Editing a minibinder against an SseB N-terminal domain

The binder covers a surface made of an exposed strand edge, the loops around it and the faces of neighbouring helices, with hydrophobic patches bordered by charged side chains. This surface belongs to an SseB protein N-terminal domain-containing protein from an unclassified Curtobacterium, and the binder is a 73-residue miniprotein.

Target sequence: MTDQNALETLRDRPVHTDADVLALVRALLLPVVRRQCWLLFLGEDAVPVQVLVPIDDLPAAPEPDGVAQFAQAMGEIVPDVGATQVIVAWERPGSSAPRDRDRAWAEAVTVAFARAAVPLRAQVLVSDDGVALLPALGAVAA

Starting binder sequence: MKFRVLLMEDFENAKEFLEEYRENHDEDLDVEYDEKYNSPIVKPKDDEDLLDFVRNFAKSFVKYLKKKKKKKQ

Predicted structure:
């Protein structure tokens, strides 16, 4: 029985570090089932909001206008659910080996969320190898 | 893209919320049970404006959770 542990993870544990992000995503989303995107929300004091939004049937590649519309909608959804940060998790079968498709989606979301002032905490790849942070290609490396 | 809302809440509380939501909103919902989370996954049966649905439905659930915590006081 792990349902109480999942609920306790959402209610009681602040998510402050990247390790906390990975632990939350691991607990909630593994094992991999199919290709989908998950929206996870962090509220005040970085405590998870008890709503998850799975998204199916994503296009293989990001389309700029669609991603921009998605980012604008997220600018409204995040405060409405009492969140101050959002985590985007990309679930897909296969290894964690880098793929152009993963990078294209992560980059498009990073750019679009920044333009819409959406507070993106992290993007995470969820694969058969486990969970790993996706680099934000639009972020300044220095 | 198909958006859904997973309610990470005790099953009986999630069921209570869904009953209240249906009474106060004239919406037809598609509700599935997710065994992994012991929780409902919800979307509207009509595919119109799924993002507005997600926004409003999730907001209503967060309000429900706040009310539930106040009643325990």
């Amino acid at each position: 029985m792990t349902d109480q542990n999942a609920l306790e993870t959402l209610r009681d544990r602040p998510v402050h570090t990247d390790a906390d992000v990975l632990a939350l995503v691991r607990a909630l989303l593994l094992p991999v089932v199919r290709r989908q995107c998950w929206l996870l929300f962090l509220g005040e004091d970085a405590v998870p909001v008890q709503v998850l939004v799975p998204i199916d049937d994503l296009p293989a590649a990001p389309e700029p206008d669609g991603v921009a519309q998605f980012a604008q909608a997220m600018g409204e959804i995040v405060p409405d659910v009492g969140a101050t940060q959002v985590i985007v998790a990309w679930e897909r079968p296969g290894s964690s080996a880098p793929r152009d498709r993963d990078r294209a989606w992560a980059e498009a979301v990073t750019v679009a969320f920044a333009r819409a002032a959406v507070p993106l905490r992290a993007q995470v790849l969820v694969s058969d190898d486990g969970v790993a942070l996706l680099p934000a290609l639009g972020a300044v490396a220095a | 893209m198909k958006f859904r809302v997973l309610l990470m809440e005790d099953f009986e509380n999630a069921k209570e919320f869904l009953e209240e939501y249906r009474e106060n909103h004239d919406e037809d919902l598609d509700v599935e049970y997710d065994e992994k989370y012991n929780s409902p996954i919800v979307k509207p049966k009509d595919d119109e404006d799924l993002l507005d649905f997600v926004r409003n439905f999730a907001k209503s659930f967060v309000k429900y959770l706040k009310k539930k915590k106040k009643k325990k006081q």

All structures and changes in binding described here are computed, and none has been checked by measurement. Each candidate is made from the running best and compared with it. Edits always refer to the binder.

1. What happens when Y37N, in a loop, is combined with N56F, in the second helix? The candidate ranks far worse, and the prediction cannot place it reliably on the target. Binder Tyr37 originally lies against target Leu28 and Trp38 and hydrogen-bonds to the Leu28 backbone, whereas binder Asn56 has no lasting contact. Losing the aromatic ring is a plausible cause, but the new phenylalanine could also be responsible.

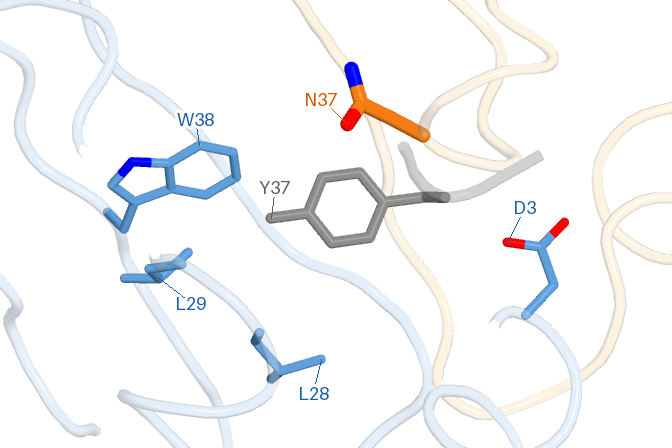
Y37N, laid onto the earlier pose near target Leu28, Leu29 and Trp38, with the old side chain gray, the new one orange and target residues blue. Only one of the repeated predictions is pictured each time, with dashes for its possible hydrogen bonds; only those that persist from model to model count as bonds in the text.

2. How does R55Y, in the second helix, fare? It is predicted to impair binding. Binder Arg55 rests on target Glu76, Ile77 and Asp80 and forms salt bridges with both acids. Tyrosine keeps the packing but replaces the bridges with a hydrogen bond to Asp80. Elsewhere, binder Met8 and Glu9 each lose a hydrogen bond to target Gln50, so the cost may reflect a shifted fit as well as the local chemistry.

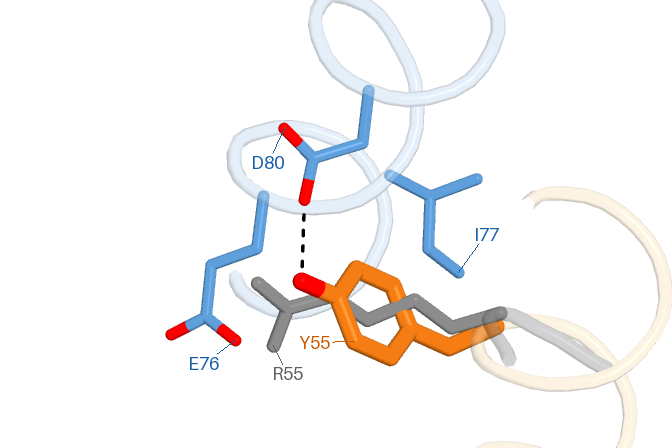
R55Y beside target Glu76, Ile77 and Asp80.

3. What does R4V do in the N-terminal loop? The candidate comes out far behind in the prediction, with no dependable bound arrangement. Binder Arg4 packs and pairs its backbone with target Pro54, hydrogen-bonds to Gln36 and forms a salt bridge with Asp56, despite lying near the positive Arg34. Valine is short and uncharged, so it presumably cannot replace those polar side-chain links.

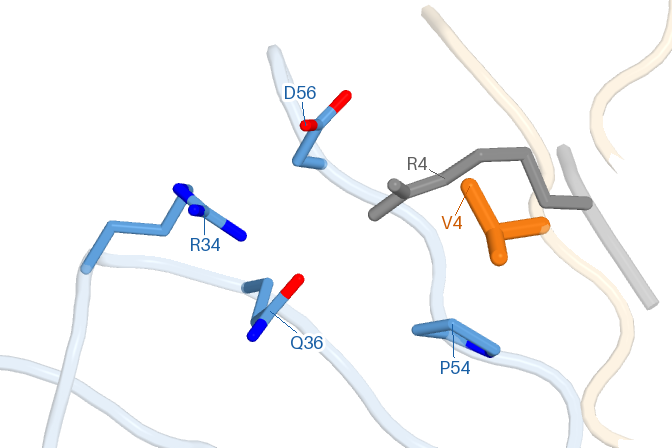
R4V with target Arg34, Gln36, Pro54 and Asp56.

4. What is the effect of F3T, one position earlier? It is predicted to destabilize the complex. Binder Phe3 reaches target Ile55 and Phe70. Threonine keeps Ile55 and adds a hydrogen bond to the Pro54 backbone, but falls short of Phe70. Binder Met1 also leaves target Pro59, and binder Lys2 loses its packing and salt bridge with target Asp57. The new hydrogen bond seems a poor exchange for a large hydrophobic ring.

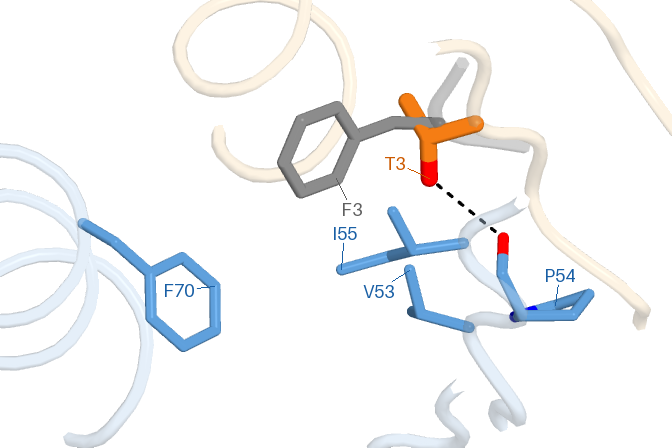
F3T among target Val53, Pro54, Ile55 and Phe70.

5. How do L7R, in the first strand, and V54M, in the second helix, perform together? They rank far worse, and the binder's position becomes uncertain. Before the edits, binder Leu7 only grazes target Gln50, while binder Val54 sits against target Val53. A charge in place of leucine might disturb the binder's own fold, or methionine might crowd the interface; this pair alone cannot distinguish the two.

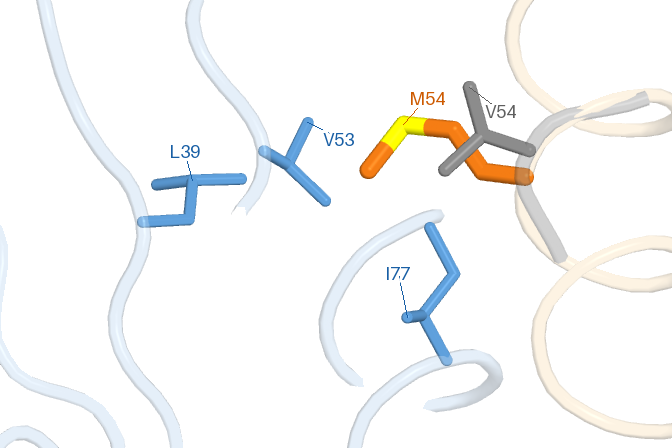
V54M, laid onto the earlier pose near target Leu39, Val53 and Ile77.

6. And V54M by itself? It is predicted to be neutral. Methionine keeps target Val53 and extends to Ile77, and binder Leu51 picks up target Glu76. Meanwhile binder Met1, Lys2 and Phe3 lose their packing on target Pro59, Asp57 and Phe70, respectively, so gains and losses may cancel. This points to L7R, alone or in combination, as the problem in the previous candidate. The starting design remains the running best.

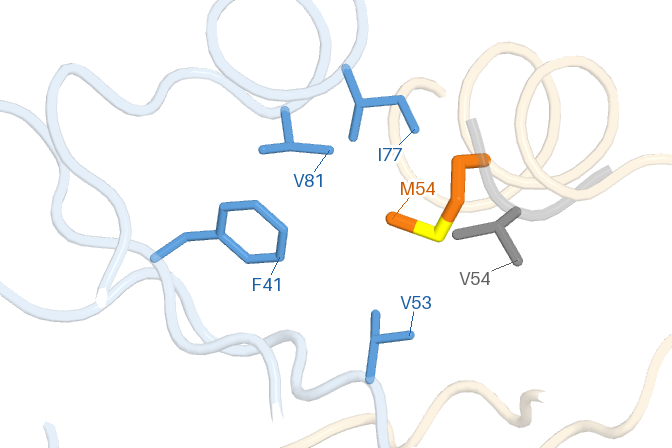
V54M with target Phe41, Val53, Ile77 and Val81.

7. What follows from pairing K2N, in the N-terminal loop, with R55H, in the second helix? The pair is predicted to improve binding, and both edits are carried forward. Binder Asn2 gives up lysine's packing and salt bridge with target Asp57, keeps the backbone bond to Asp56, and adds packing and another hydrogen bond there. Binder His55 still covers target Glu76, Ile77 and Asp80, with a hydrogen bond to Asp80 replacing the salt bridges. Tyrosine made the same kinds of contact and ranked worse, so either the smaller ring fits better or Asn2 supplies the gain. Neither edit is tested alone.

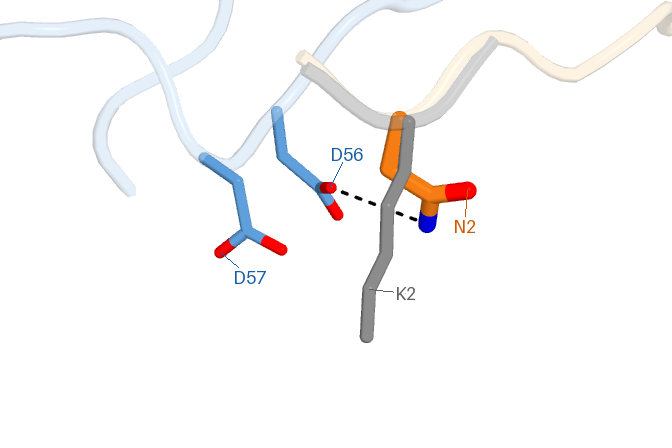
K2N beside target Asp56 and Asp57.

8. Where does R4H leave the design? It ranks below the running best. Histidine preserves the backbone bond and packing with target Pro54, but loses the hydrogen bond to Gln36 and the salt bridge to Asp56. It also removes the close approach of like charges at target Arg34. That relief apparently does not make up for losing arginine's reach and charge.

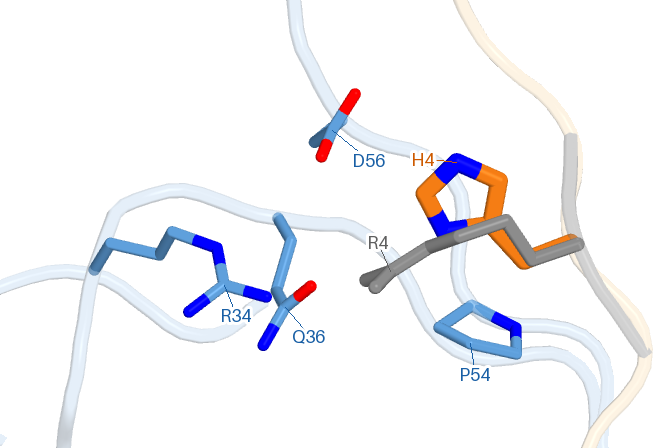
R4H with target Arg34, Gln36, Pro54 and Asp56.

9. What comes of N38D, in the third strand, together with L51Q, in the second helix? The combination is predicted to be deleterious. Binder residue 38 merely brushes target Gln4 in either form. Binder Leu51 contacts target Phe70 and Ala73, whereas glutamine keeps only Ala73, and binder Glu9 loses its hydrogen bond to target Gln50. A polar amide on a hydrophobic patch is a likely cost, though the added negative charge may contribute.

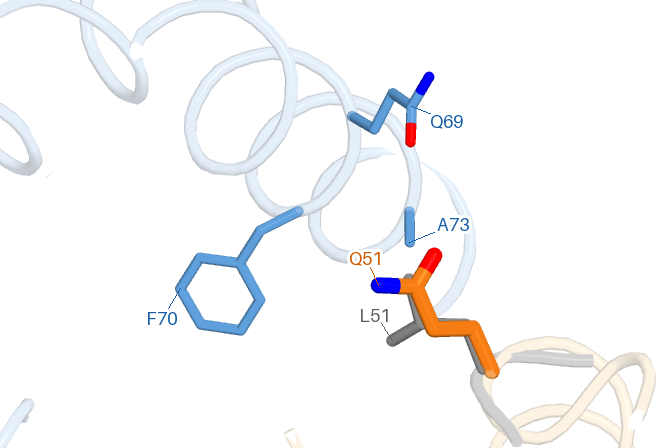
L51Q near target Gln69, Phe70 and Ala73.

10. How does the complex respond to R4L with V54Q? It is predicted to be strongly destabilized. Binder Leu4 retains only packing on target Pro54, losing the backbone bond and the links to Gln36 and Asp56. Binder Gln54 stays on target Val53 and gains a hydrogen bond to the Pro54 backbone. However, binder Met1 leaves target Leu58 and Pro59, and binder Asn2 loses its backbone bond to target Asp56. The N-terminal segment appears to loosen, with either edit a possible cause.

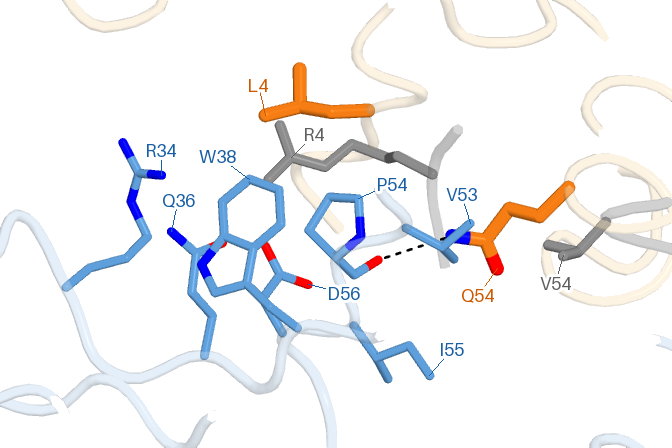
R4L and V54Q with target Arg34, Gln36, Trp38, Val53, Pro54, Ile55 and Asp56.

11. What does the loop edit K36E bring? The candidate falls behind in the prediction. Binder Lys36 hydrogen-bonds to the backbone of target Leu29 and Leu30, just where a helix ends and exposed carbonyls typically welcome a positive donor. Glutamate cannot donate those bonds and instead rests against target Val33. Neighbouring binder Tyr37 loses its bond to the target Leu28 backbone too.

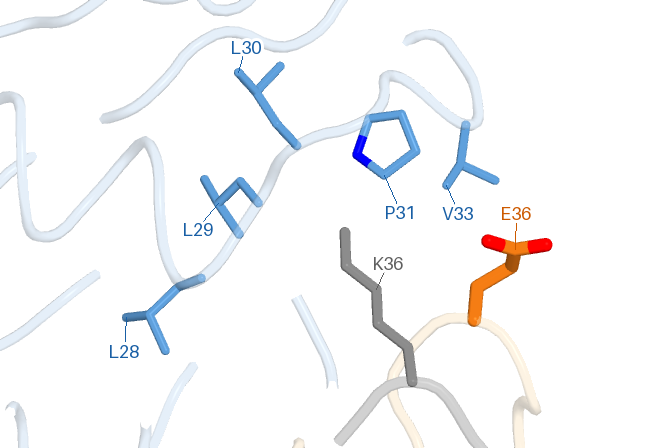
K36E near target Leu28, Leu29, Leu30, Pro31 and Val33.

12. How does R4L fare alongside L6I, in the first strand? This candidate ranks worse. Binder Ile6 keeps leucine's backbone bond and packing with target Leu52 and adds Trp38 and Pro54, while binder Phe61 gains target Gln50. Binder Leu4 holds both of its Pro54 interactions this time, but again lacks the links to target Gln36 and Asp56. The extra packing probably fails to offset that loss, although L6I is not judged separately.

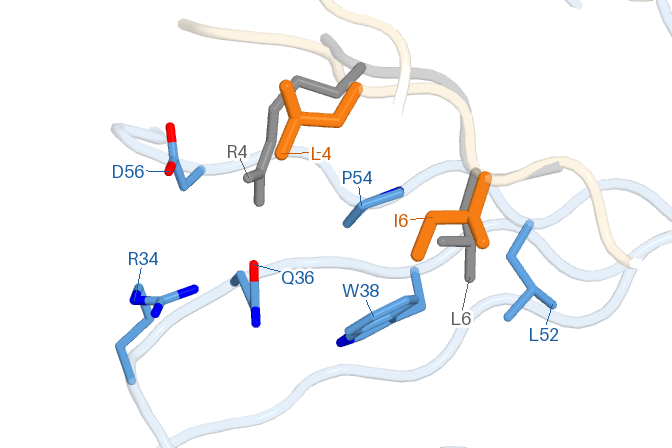
L6I and R4L with target Arg34, Gln36, Trp38, Leu52, Pro54 and Asp56.

13. What about K36V? It is predicted to weaken binding. Like glutamate, valine settles against target Val33 and forfeits the backbone bonds to Leu29 and Leu30. Binder Tyr37 again loses its bond to target Leu28, though binder Phe61 gains packing on target Gln50. Since an uncharged replacement also ranks worse, the missing lysine donor is a better explanation than repulsion of glutamate alone.

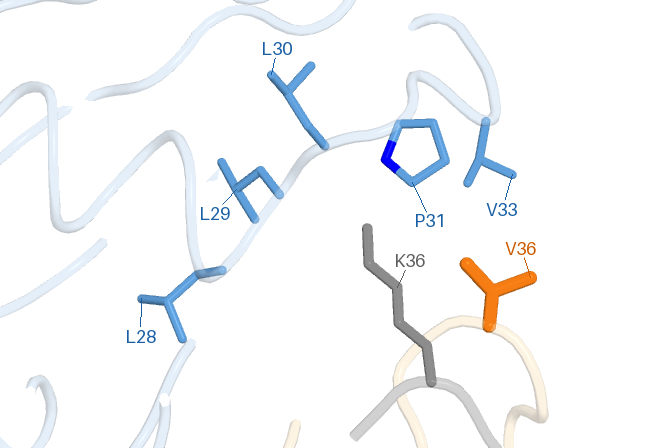
K36V near target Leu28, Leu29, Leu30, Pro31 and Val33.

14. What is the result of combining L6F and Y37V? The prediction puts the pair far behind. Binder Phe6 keeps its hold on target Leu52 and adds Trp38 and Pro54. Binder Val37 loses tyrosine's hydrogen bond and only skims target Thr2, Leu28 and Trp38. Binder Lys36 gains packing on target Leu29, Val33 and Trp38, while binder Glu9 loses its bond to target Gln50. Both candidates lacking Tyr37 rank far worse, which suggests that it matters, but each carries a second edit.

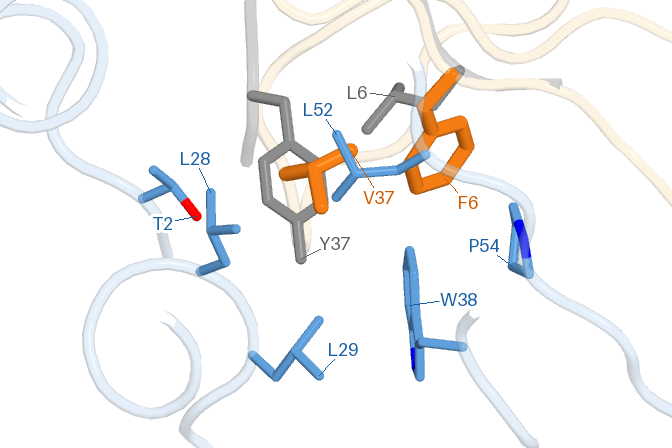
L6F and Y37V with target Thr2, Leu28, Leu29, Trp38, Leu52 and Pro54.

15. What difference does V5I make in the first strand? It is predicted to be deleterious. Binder Val5 has only glancing contact with target Val51 and Leu52, and isoleucine adds an equally faint one with Pro54. These contacts do not explain the result.

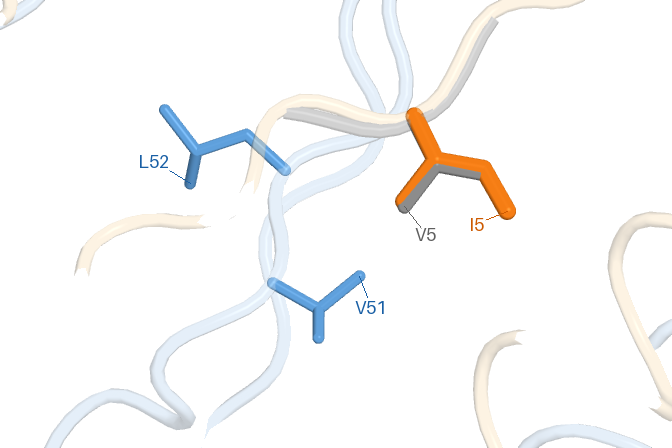
V5I beside target Val51 and Leu52.

16. How does M8V, in the loop after that strand, compare? It comes out ahead in the prediction and joins K2N and R55H in the running best. Binder Met8 lies against target Gln50 and Leu52, pairing its backbone with Gln50. Valine gives up Leu52 but keeps Gln50, adds a second hydrogen bond to it, and meets target Ala6, Leu7 and Leu10. The compact, branched side chain may let this loop sit closer to the target's N-terminal helix.

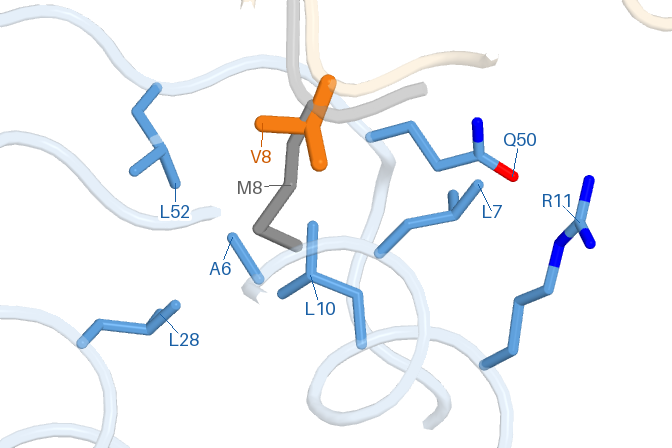
M8V among target Ala6, Leu7, Leu10, Arg11, Leu28, Gln50 and Leu52.

17. What happens with R4K plus N13D, in the first helix? The candidate ranks far worse. Binder Lys4 keeps the backbone bond and packing with target Pro54 and is no longer close to Arg34, but despite its charge it makes no salt bridge to Asp56. Binder residue 13 has no persistent target contact in either form, and binder Val8 trades target Ala6 for Leu52. Arginine's geometry may matter as well as its charge, although an indirect effect of N13D cannot be excluded.

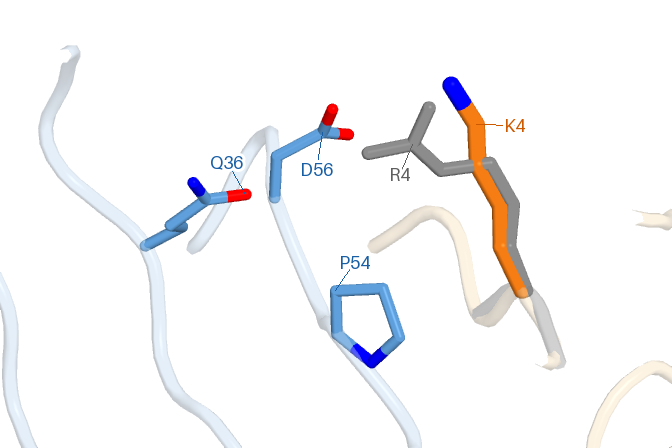
R4K with target Gln36, Pro54 and Asp56.

The best design overall is candidate 16, carrying K2N, M8V and R55H. It ranks far better than the start, and its interface is predicted with confidence.

Final binder sequence: MNFRVLLVEDFENAKEFLEEYRENHDEDLDVEYDEKYNSPIVKPKDDEDLLDFVHNFAKSFVKYLKKKKKKKQ

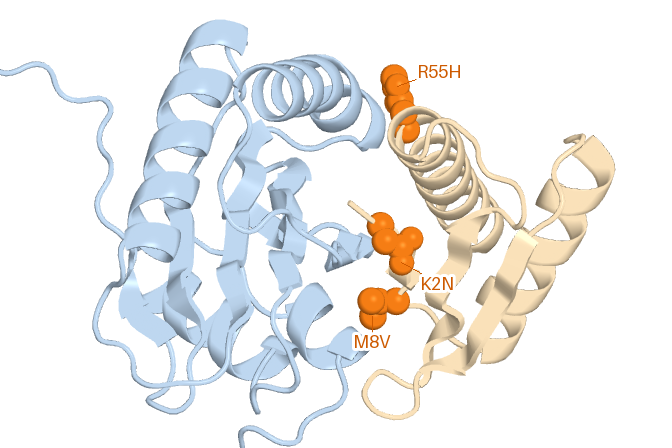
The final complex, with the target pale blue, the binder pale orange and side chains that differ from the start as orange spheres.

The predictions favor a binder whose residues 2, 4, 6 and 8 pair their backbones with target Asp56, Pro54, Leu52 and Gln50. Along that stretch, they favor a large hydrophobic side chain at binder position 3 for target Ile55 and Phe70, arginine at 4 to reach target Asp56, and valine at 8 against the target's N-terminal helix. At the target's Leu28 to Leu30 backbone, they favor the hydrogen-bond donor Lys36 and, less certainly, the aromatic Tyr37, which also covers target Trp38.

On the binder's second helix, hydrophobic residues appear to suit position 51, facing target Phe70 and Ala73, and position 54, where valine and methionine rank alike against target Val53. His55, on target Glu76, Ile77 and Asp80, is supported only together with Asn2. Binder Lys59, Phe61, Val62 and Leu65 complete the modelled interface but are untested.

The predictions argue against replacing binder Arg4 or Lys36, against threonine at 3, isoleucine at 5 and tyrosine at 55, and, on evidence from paired edits, against shrinking Tyr37 or putting arginine at 7. Extra packing does not appear to compensate when these anchoring hydrogen bonds or the Arg4 salt bridge are lost.